Mutating an antibody Fv against an MmcQ/YjbR family protein

The starting design was an antibody Fv modelled against an MmcQ/YjbR family DNA-binding protein from Hyphomicrobiales, or possibly one domain of it.

Target: MTYEEVRRIALAWPGVEDGTSYGTPALKIKGKFFTRLKEDGDSLVIKDVDPDERDMLMEASPDIFYITDHYKGWPMVLIRLSKAHPQQVKPLLFRSWKATAPKRLVKAFEEQAQAR

Starting design: VH: EVKLHQSGAELVNPGASVKISCKAPGYDYLVNVLEWVKQRPGHGLEWIGEIWLDNGKTNYNEKFKDKATFTADTSSNTAYMQLSSLTSDDSAVYYCAKTRARYWGQGTTVTVSS VL: DIELTQSPSSMYASLGERVTITCKASQDIDYSLNWFQQKPGKSPKTLIYHTNYLMDGVPSRFSGSGSGQDYSLIISSLEFEDMGIYYCLQSRSYPRTFGGGTKLELK

This is the structural model for those sequences.
């Protein structure tokens, strides 16, 4: 998948907005960091992935999920978008959105989804 | 809070087989792995192996590859371990665990009698 | 297989004492180390995962540290409820392996 597909998925969620971080395209939620594209144009930074889950993802799909030393101290994982499928990426983005967004927005979104 | 529920204690004859279950709650993880651990006095804790609930992939400790067989029912988030050709050395408490042994089941005691 | 060597194998400590338990791996395990406690007749309870991440509901007197091959569990001020056996576990390599345990008893 591509960063544009990431944007399209995530911008559908309340509070998500375009921005930049470290000179590359990023998404924010009400001003808070959410995700960004790395300078290689292919690697997406996913937050709210604890070290054990990260290690399990890398064991399952090492061609998709990886980490560099910079991220070892953070609950984050890197995704090679060119190797990833939306089915792998969307659930991780959604969980991080729920963890980052104001609780009022999350509650309203989930209530609307249940009424359908 | 994760709670793993294991099947009850087993008293079995030498040479028989036993099948232990472990039910985990659902998660929103992309990767759902259950692990099995053996504990007996004088031998400490031994990692038997793991099963990946979503795809059925298994990783066995070489020591147990001819003793234990893992299966899973992904619709119920339940893993199974079958122990075959039981001997007295197989008498132990068996735990299931999840997320790199971050969460533990209550244990299942297997007693192999004559 | 990665061998984990815990020290001490047993100890006595007084209430309020600072307790340190160590786990040495036979090779670099890159922070992939958990600490858990087991009380008699009970299942294990993980206290710390990935070197220094505290499980929810675990008292803040517990902490972990280390890197490479050398890891420690620290209890800043021992309480009566902290008695039991403490184990380390590495998840860096297959098979996963456990330390031999450290029995902590009240003096």
């Amino acid at each position: 998948m591509t960063y544009e597909e990431v944007r399209r998925i995530a911008l559908a969620w309340p509070g998500v907005e375009d921005g930049t971080s470290y000179g590359t395209p990023a998404l924010k939620i009400k001003g808070k960091f959410f995700t960004r594209l790395k300078e290689d144009g292919d690697s997406l930074v996913i937050k709210d992935v604890d070290p054990d889950e990260r290690d399990m993802l890398m064991e399952a799909s090492p061609d998709i999920f990886y980490i560099t030393d910079h991220y070892k101290g953070w609950p984050m994982v890197l995704i090679r978008l060119s190797k990833a499928h939306p089915q792998q990426v969307k659930p991780l983005l959604f969980r991080s959105w729920k963890a980052t967004a104001p609780k009022r927005l999350v509650k309203a979104f989930e209530e609307q989804a249940q009424a359908r | 809070e994760v709670k793993l529920h294991q099947s009850g204690a087993e008293l079995v004859n030498p040479g028989a087989s036993v099948k232990i279950s472990c039910k985990a709650p659902g998660y929103d993880y992309l990767v759902n792995v259950l692990e099995w651990v053996k504990q007996r006095p004088g031998h400490g804790l031994e990692w038997i192996g793991e099963i990946w609930l979503d795809n059925g992939k298994t990783n066995y400790n070489e020591k147990f590859k001819d003793k234990a067989t893992f299966t899973a029912d992904t619709s119920s988030n339940t893993a199974y371990m079958q122990l075959s050709s039981l001997t007295s050395d197989d008498s132990a408490v068996y735990y299931c665990a999840k997320t790199r042994a971050r969460y533990w089941g209550q244990g299942t005691t297997v007693t192999v009698s004559s | 297989d990665i061998e984990l060597t815990q020290s001490p194998s047993s100890m006595y400590a007084s209430l309020g004492e600072r307790v340190t338990i160590t786990c040495k791996a036979s090779q670099d395990i890159d922070y992939s180390l958990n600490w858990f406690q087991q009380k008699p007749g009970k299942s294990p309870k993980t206290l710390i995962y990935h070197t220094n991440y505290l499980m929810d509901g675990v008292p803040s007197r517990f902490s972990g540290s280390g890197s490479g091959q050398d890891y420690s569990l620290i209890i800043s001020s021992l309480e009566f409820e902290d008695m039991g056996i403490y184990y380390c576990l590495q998840s860096r390599s297959y098979p996963r392996t456990f330390g031999g345990g450290t029995k902590l008893e009240l003096k």

All structures and changes in binding described here were computed, and none was checked by experiment. HC and LC mark the antibody's heavy and light chains, each numbered sequentially; residues without a prefix belong to the target.

The Fv sat over a largely helical surface, part acidic and part hydrophobic. In CDR-H3, HC R100 formed a salt bridge with D55, and HC R102 with D50 and D52. HC Y29 lay against E53 and R95, while HC L30, V31, V33 and W52 covered a patch including M56, L57, A60, P91 and L92. LC H50 and Y53 rested on P51, LC Y94 hydrogen-bonded to E59, and LC D30 paired with K72.

1. The first round tested HC R102S, replacing the arginine that bridged D50 and D52. This was predicted to weaken binding greatly. No reliable pose emerged, probably because serine offered neither the charge nor the reach to engage the aspartates.

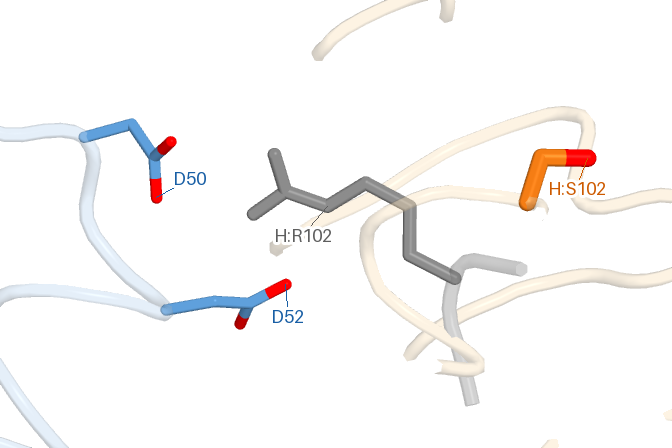
HC R102S laid onto the earlier pose near D50 and D52, with the old side chain gray, the new one orange and target residues blue. Each close-up shows one of several predicted models, with close polar atoms joined by dashes; the discussion ignores those that don't recur across predictions.

2. HC Y29T + LC Y94L replaced two tyrosines, the first touching E53 and R95, the second hydrogen-bonded to E59. The pair was predicted to strengthen binding and became the running best. HC T29 touched only E53, and LC L94 had no lasting contact. A smaller residue may have fitted better beside E53, but the lost contacts did not explain the gain.

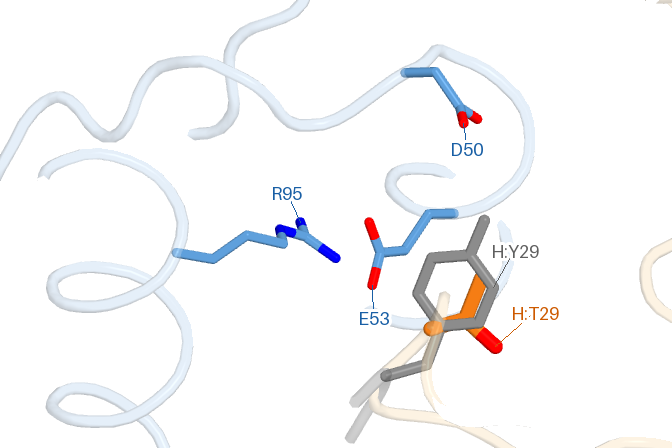
HC Y29T with D50, E53 and R95.

3. HC R102K put lysine in place of the arginine paired with D50 and D52. Predicted binding weakened sharply, and the complex could not be modelled with confidence. Charge alone was apparently insufficient: arginine's broad guanidinium group can share hydrogen bonds between two carboxylates more readily than lysine's amine.

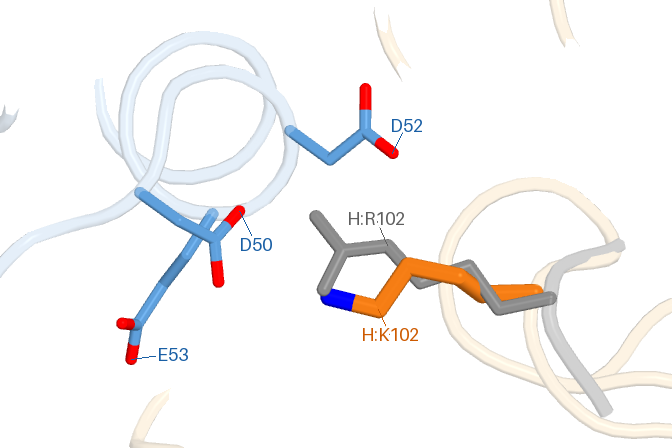
HC R102K with D50, D52 and E53.

4. LC S32R + LC Y53W changed a serine that grazed D55 and a tyrosine resting on P51. Together they were predicted to strengthen binding, and both entered the running best. LC R32 formed a salt bridge with D55, while LC W53 reached P75 as well as P51. Charge pairing and a wider ring against the prolines could each have helped; neither was tested alone.

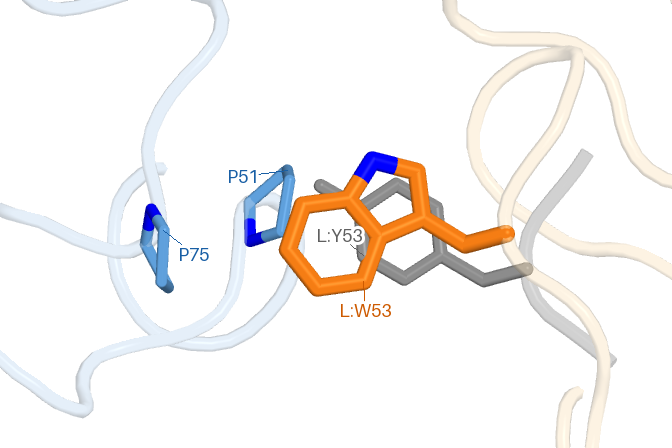
LC Y53W with P51 and P75.

5. LC L94Y restored tyrosine where leucine had no lasting contact. The reversion was predicted to strengthen binding and was carried forward. LC Y94 lay against E59 and regained its hydrogen bond, which leucine's side chain could not supply. HC K57 took over a salt bridge to E59 from HC R100, which gained one to D52, and HC L30 lost touch with L57. In hindsight, the gain in round 2 probably came from HC Y29T.

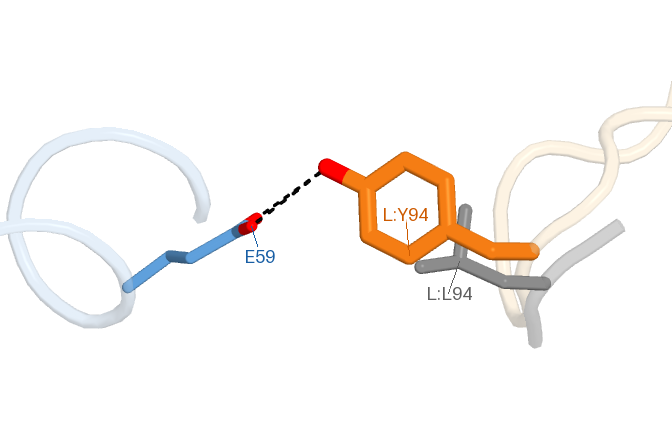
LC L94Y with E59.

6. HC L30R + HC R102N replaced both the arginine bridging D50 and D52 and a leucine that touched P91 and L92 and hydrogen-bonded to E53 through its backbone. A large weakening of binding was predicted. The variant had no dependable pose. Losing the arginine might have been enough, so the cost of placing a charge beside P91 and L92 remained unknown.

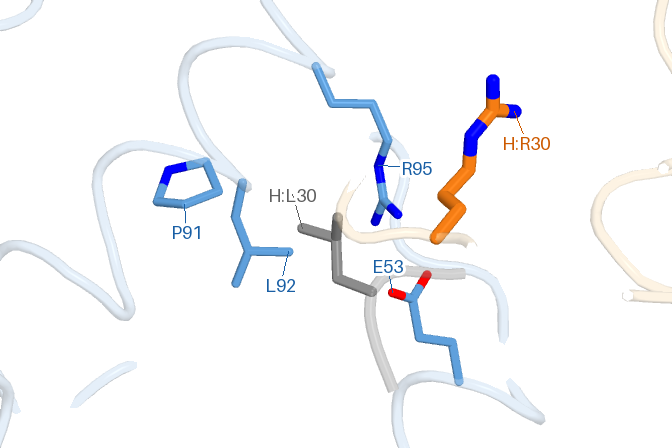
HC L30R with E53, P91, L92 and R95.

7. LC Y31D altered a CDR-L1 residue with no persistent target contact. The mutation was predicted to weaken binding. The aspartate made no lasting contact either, leaving the cause unclear, although extra negative charge might have been unfavorable near an acidic surface.

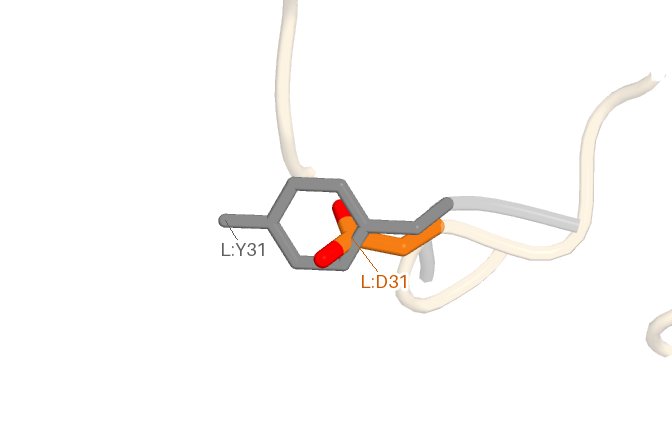
LC Y31D, with no target residue near enough to be drawn.

8. LC D30Y replaced an aspartate that by now only brushed K72. Predicted binding was essentially unchanged, and the running best stood. The tyrosine found no steady partner, suggesting that this peripheral position contributed little.

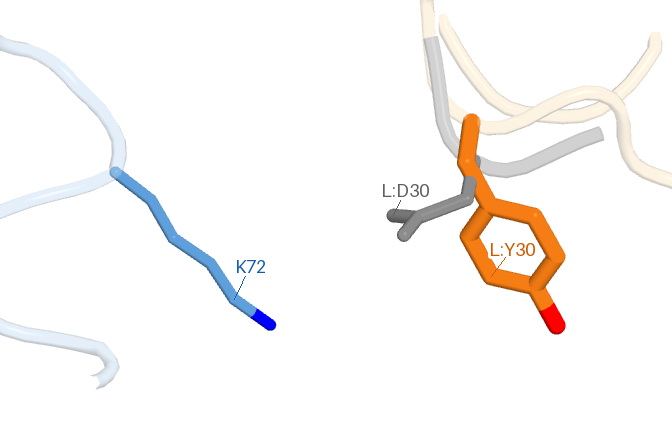
LC D30Y with K72.

9. HC T99F enlarged a CDR-H3 residue in slight contact with D52 and M56. This was predicted to leave binding about the same, and it was not retained. The ring settled against M56, HC L30 reached L57 and Q88, and HC T29 traded its packing against E53 for a hydrogen bond. HC L30 also lost its backbone bond to E53, so gains and losses may have cancelled.

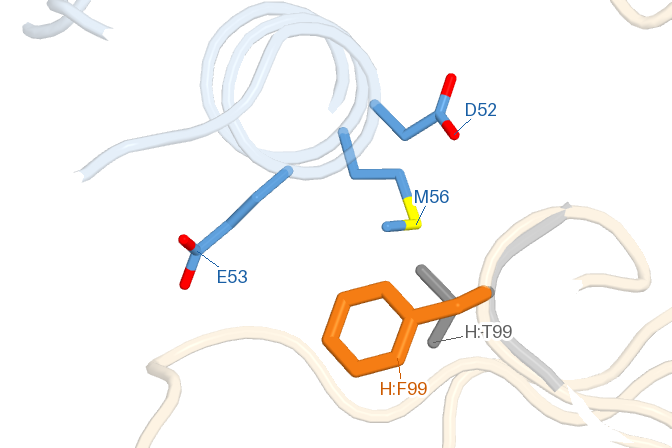
HC T99F with D52, E53 and M56.

10. LC H50V exchanged the histidine lying against P51 for valine. Binding was predicted to weaken substantially. No convincing pose was found, perhaps because a short, branched side chain could not reproduce the fit of the flat imidazole against proline.

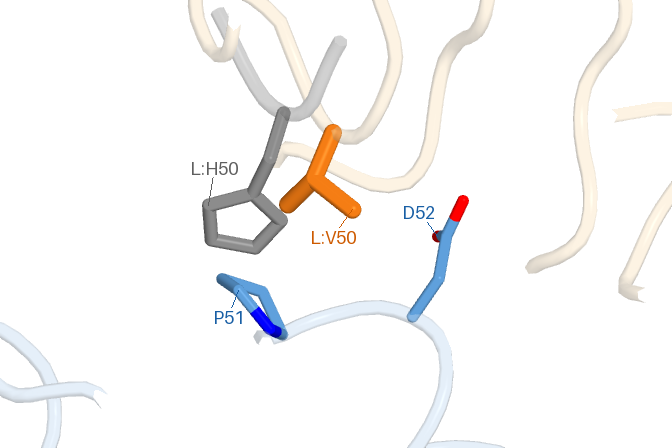
LC H50V with P51 and D52.

11. HC T29L + LC Y94V changed the residues contacting E53 and E59, respectively. The combination was predicted to weaken binding greatly. HC L29 touched R95 instead of E53, and LC V94 made no stable contact. The backbone bond from HC L30 and the HC R100 salt bridge to D52 disappeared, despite added packing around M56 and L57. Losing the tyrosine probably contributed, given round 5, but its share could not be separated.

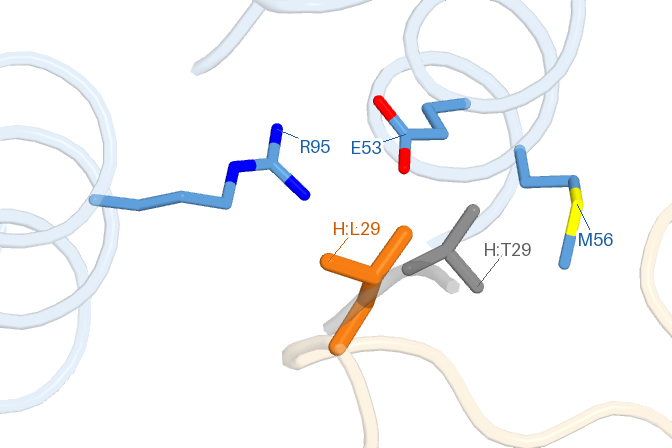
HC T29L with E53, M56 and R95.

12. LC H50Y + LC W53M replaced two rings resting on P51, the second of which also reached P75. Weaker binding was predicted. Both new residues still touched P51, but the P75 contact and the HC L30 backbone bond to E53 were lost. Flexible methionine may have covered the prolines less well than tryptophan, though the tyrosine could also have been responsible.

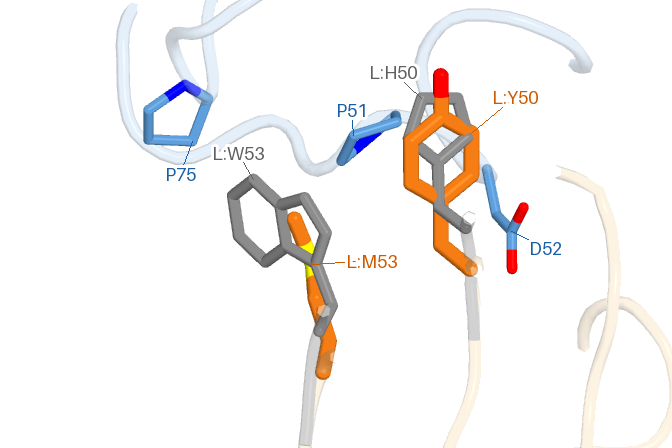
LC H50Y and LC W53M with P51, D52 and P75.

13. HC L30N substituted asparagine for the leucine that contacted P91 and L92 and bonded to E53 through its backbone. On its own, this was predicted to weaken binding severely. The Fv could not be placed with confidence. Since asparagine has a similar size and the same backbone groups, the likely cause was a polar amide facing a hydrophobic patch.

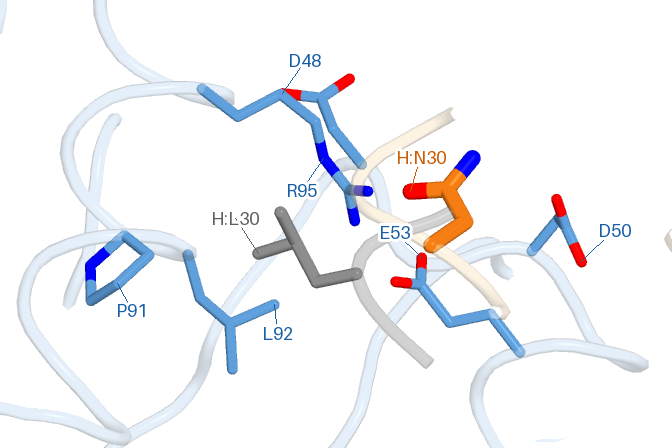
HC L30N laid onto the earlier pose, with D48, D50, E53, P91, L92 and R95.

14. LC Y49L + LC Y94A removed a framework tyrosine lying against D50 and the tyrosine bonded to E59. Predicted binding became much weaker. LC L49 scarcely reached D50, and LC A94 had no steady contact. The salt bridges from HC K57 to E59 and HC R100 to D52 vanished, although new contacts formed with E53 and M56. Both bridges had appeared in round 5, suggesting that LC Y94 helped position them, but either mutation could have caused the decline.

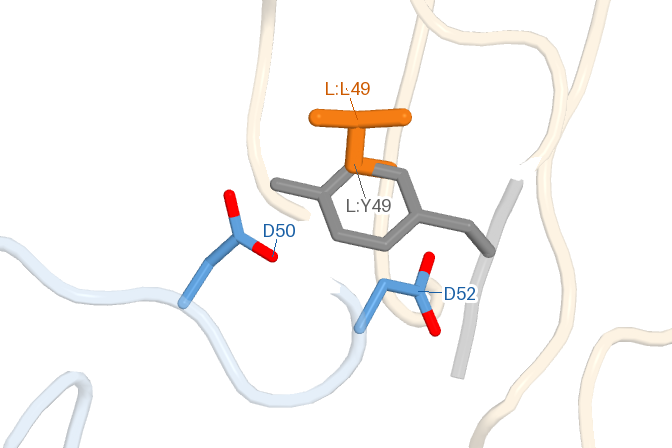
LC Y49L with D50 and D52.

15. HC R102H introduced histidine at the position bridging D50 and D52. The change was predicted to weaken binding heavily. It yielded no trustworthy pose, plausibly because histidine is shorter than arginine and mostly uncharged at neutral pH.

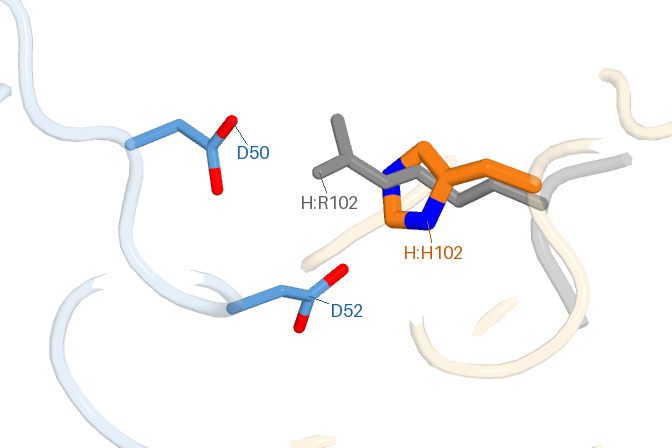
HC R102H laid onto the earlier pose, with D50 and D52.

16. HC V31S + LC Y49F changed a valine touching M56 and L57 and the tyrosine beside D50. These mutations were predicted to weaken binding greatly. HC S31 only skimmed E53 and M56, and its neighbors HC T29 and L30 lost contacts with E53 and P91. LC F49 still lay against D50. Loss of hydrophobic packing by CDR-H1 seemed the likelier cause, but a role for the tyrosine hydroxyl could not be excluded.

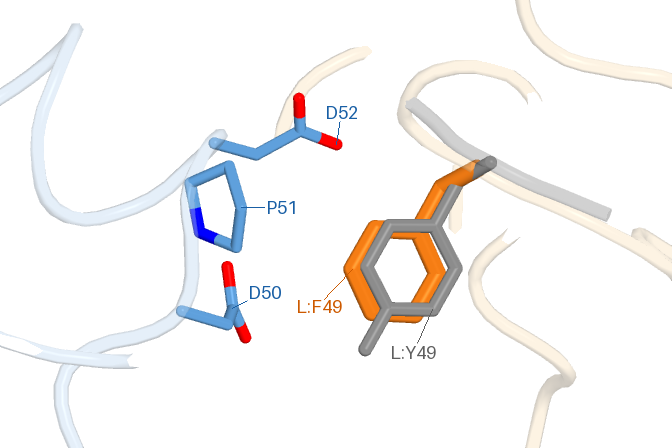
LC Y49F with D50, P51 and D52.

The best design overall came from round 5 and carried HC Y29T + LC S32R + LC Y53W. It was predicted to bind far more strongly than the starting design, with moderate confidence in the modelled interface.

Final design: VH: EVKLHQSGAELVNPGASVKISCKAPGYDTLVNVLEWVKQRPGHGLEWIGEIWLDNGKTNYNEKFKDKATFTADTSSNTAYMQLSSLTSDDSAVYYCAKTRARYWGQGTTVTVSS VL: DIELTQSPSSMYASLGERVTITCKASQDIDYRLNWFQQKPGKSPKTLIYHTNWLMDGVPSRFSGSGSGQDYSLIISSLEFEDMGIYYCLQSRSYPRTFGGGTKLELK

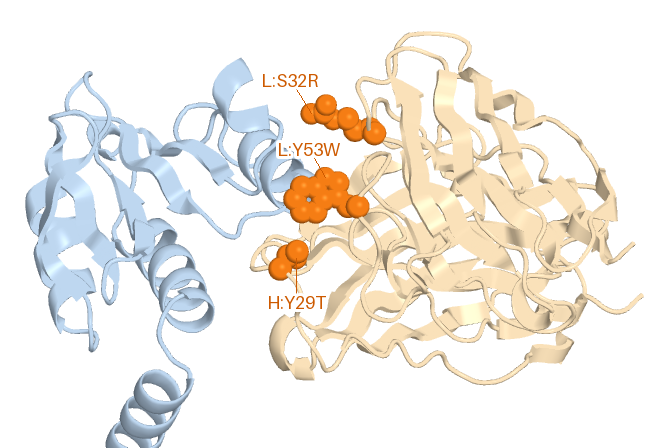
The final complex, with the target pale blue, the binder pale orange and side chains that differ from the start as orange spheres.

Against this target, the predictions favored arginines facing the acidic cluster: HC R102 at D50 and D52, HC R100 at D52 and D55, and LC R32 at D55. They favored nonpolar side chains over M56, L57, P91 and L92, notably HC L30, supported by HC V31, V33 and W52. Rings suited the prolines, with LC H50 at P51 and LC W53 spanning P51 and P75. E59 was best served by the hydrogen bond from LC Y94, alongside HC K57, and E53 probably by the small HC T29. The evidence for HC T29, HC V31, LC R32, LC W53 and keeping LC Y49 came only from paired mutations.

The predictions argued against replacing HC R102, even with lysine, and against a polar residue at HC 30, valine at LC 50, aliphatic residues at LC 94 and aspartate at LC 31. Added aromatic bulk at HC 99 or LC 30 brought no predicted benefit.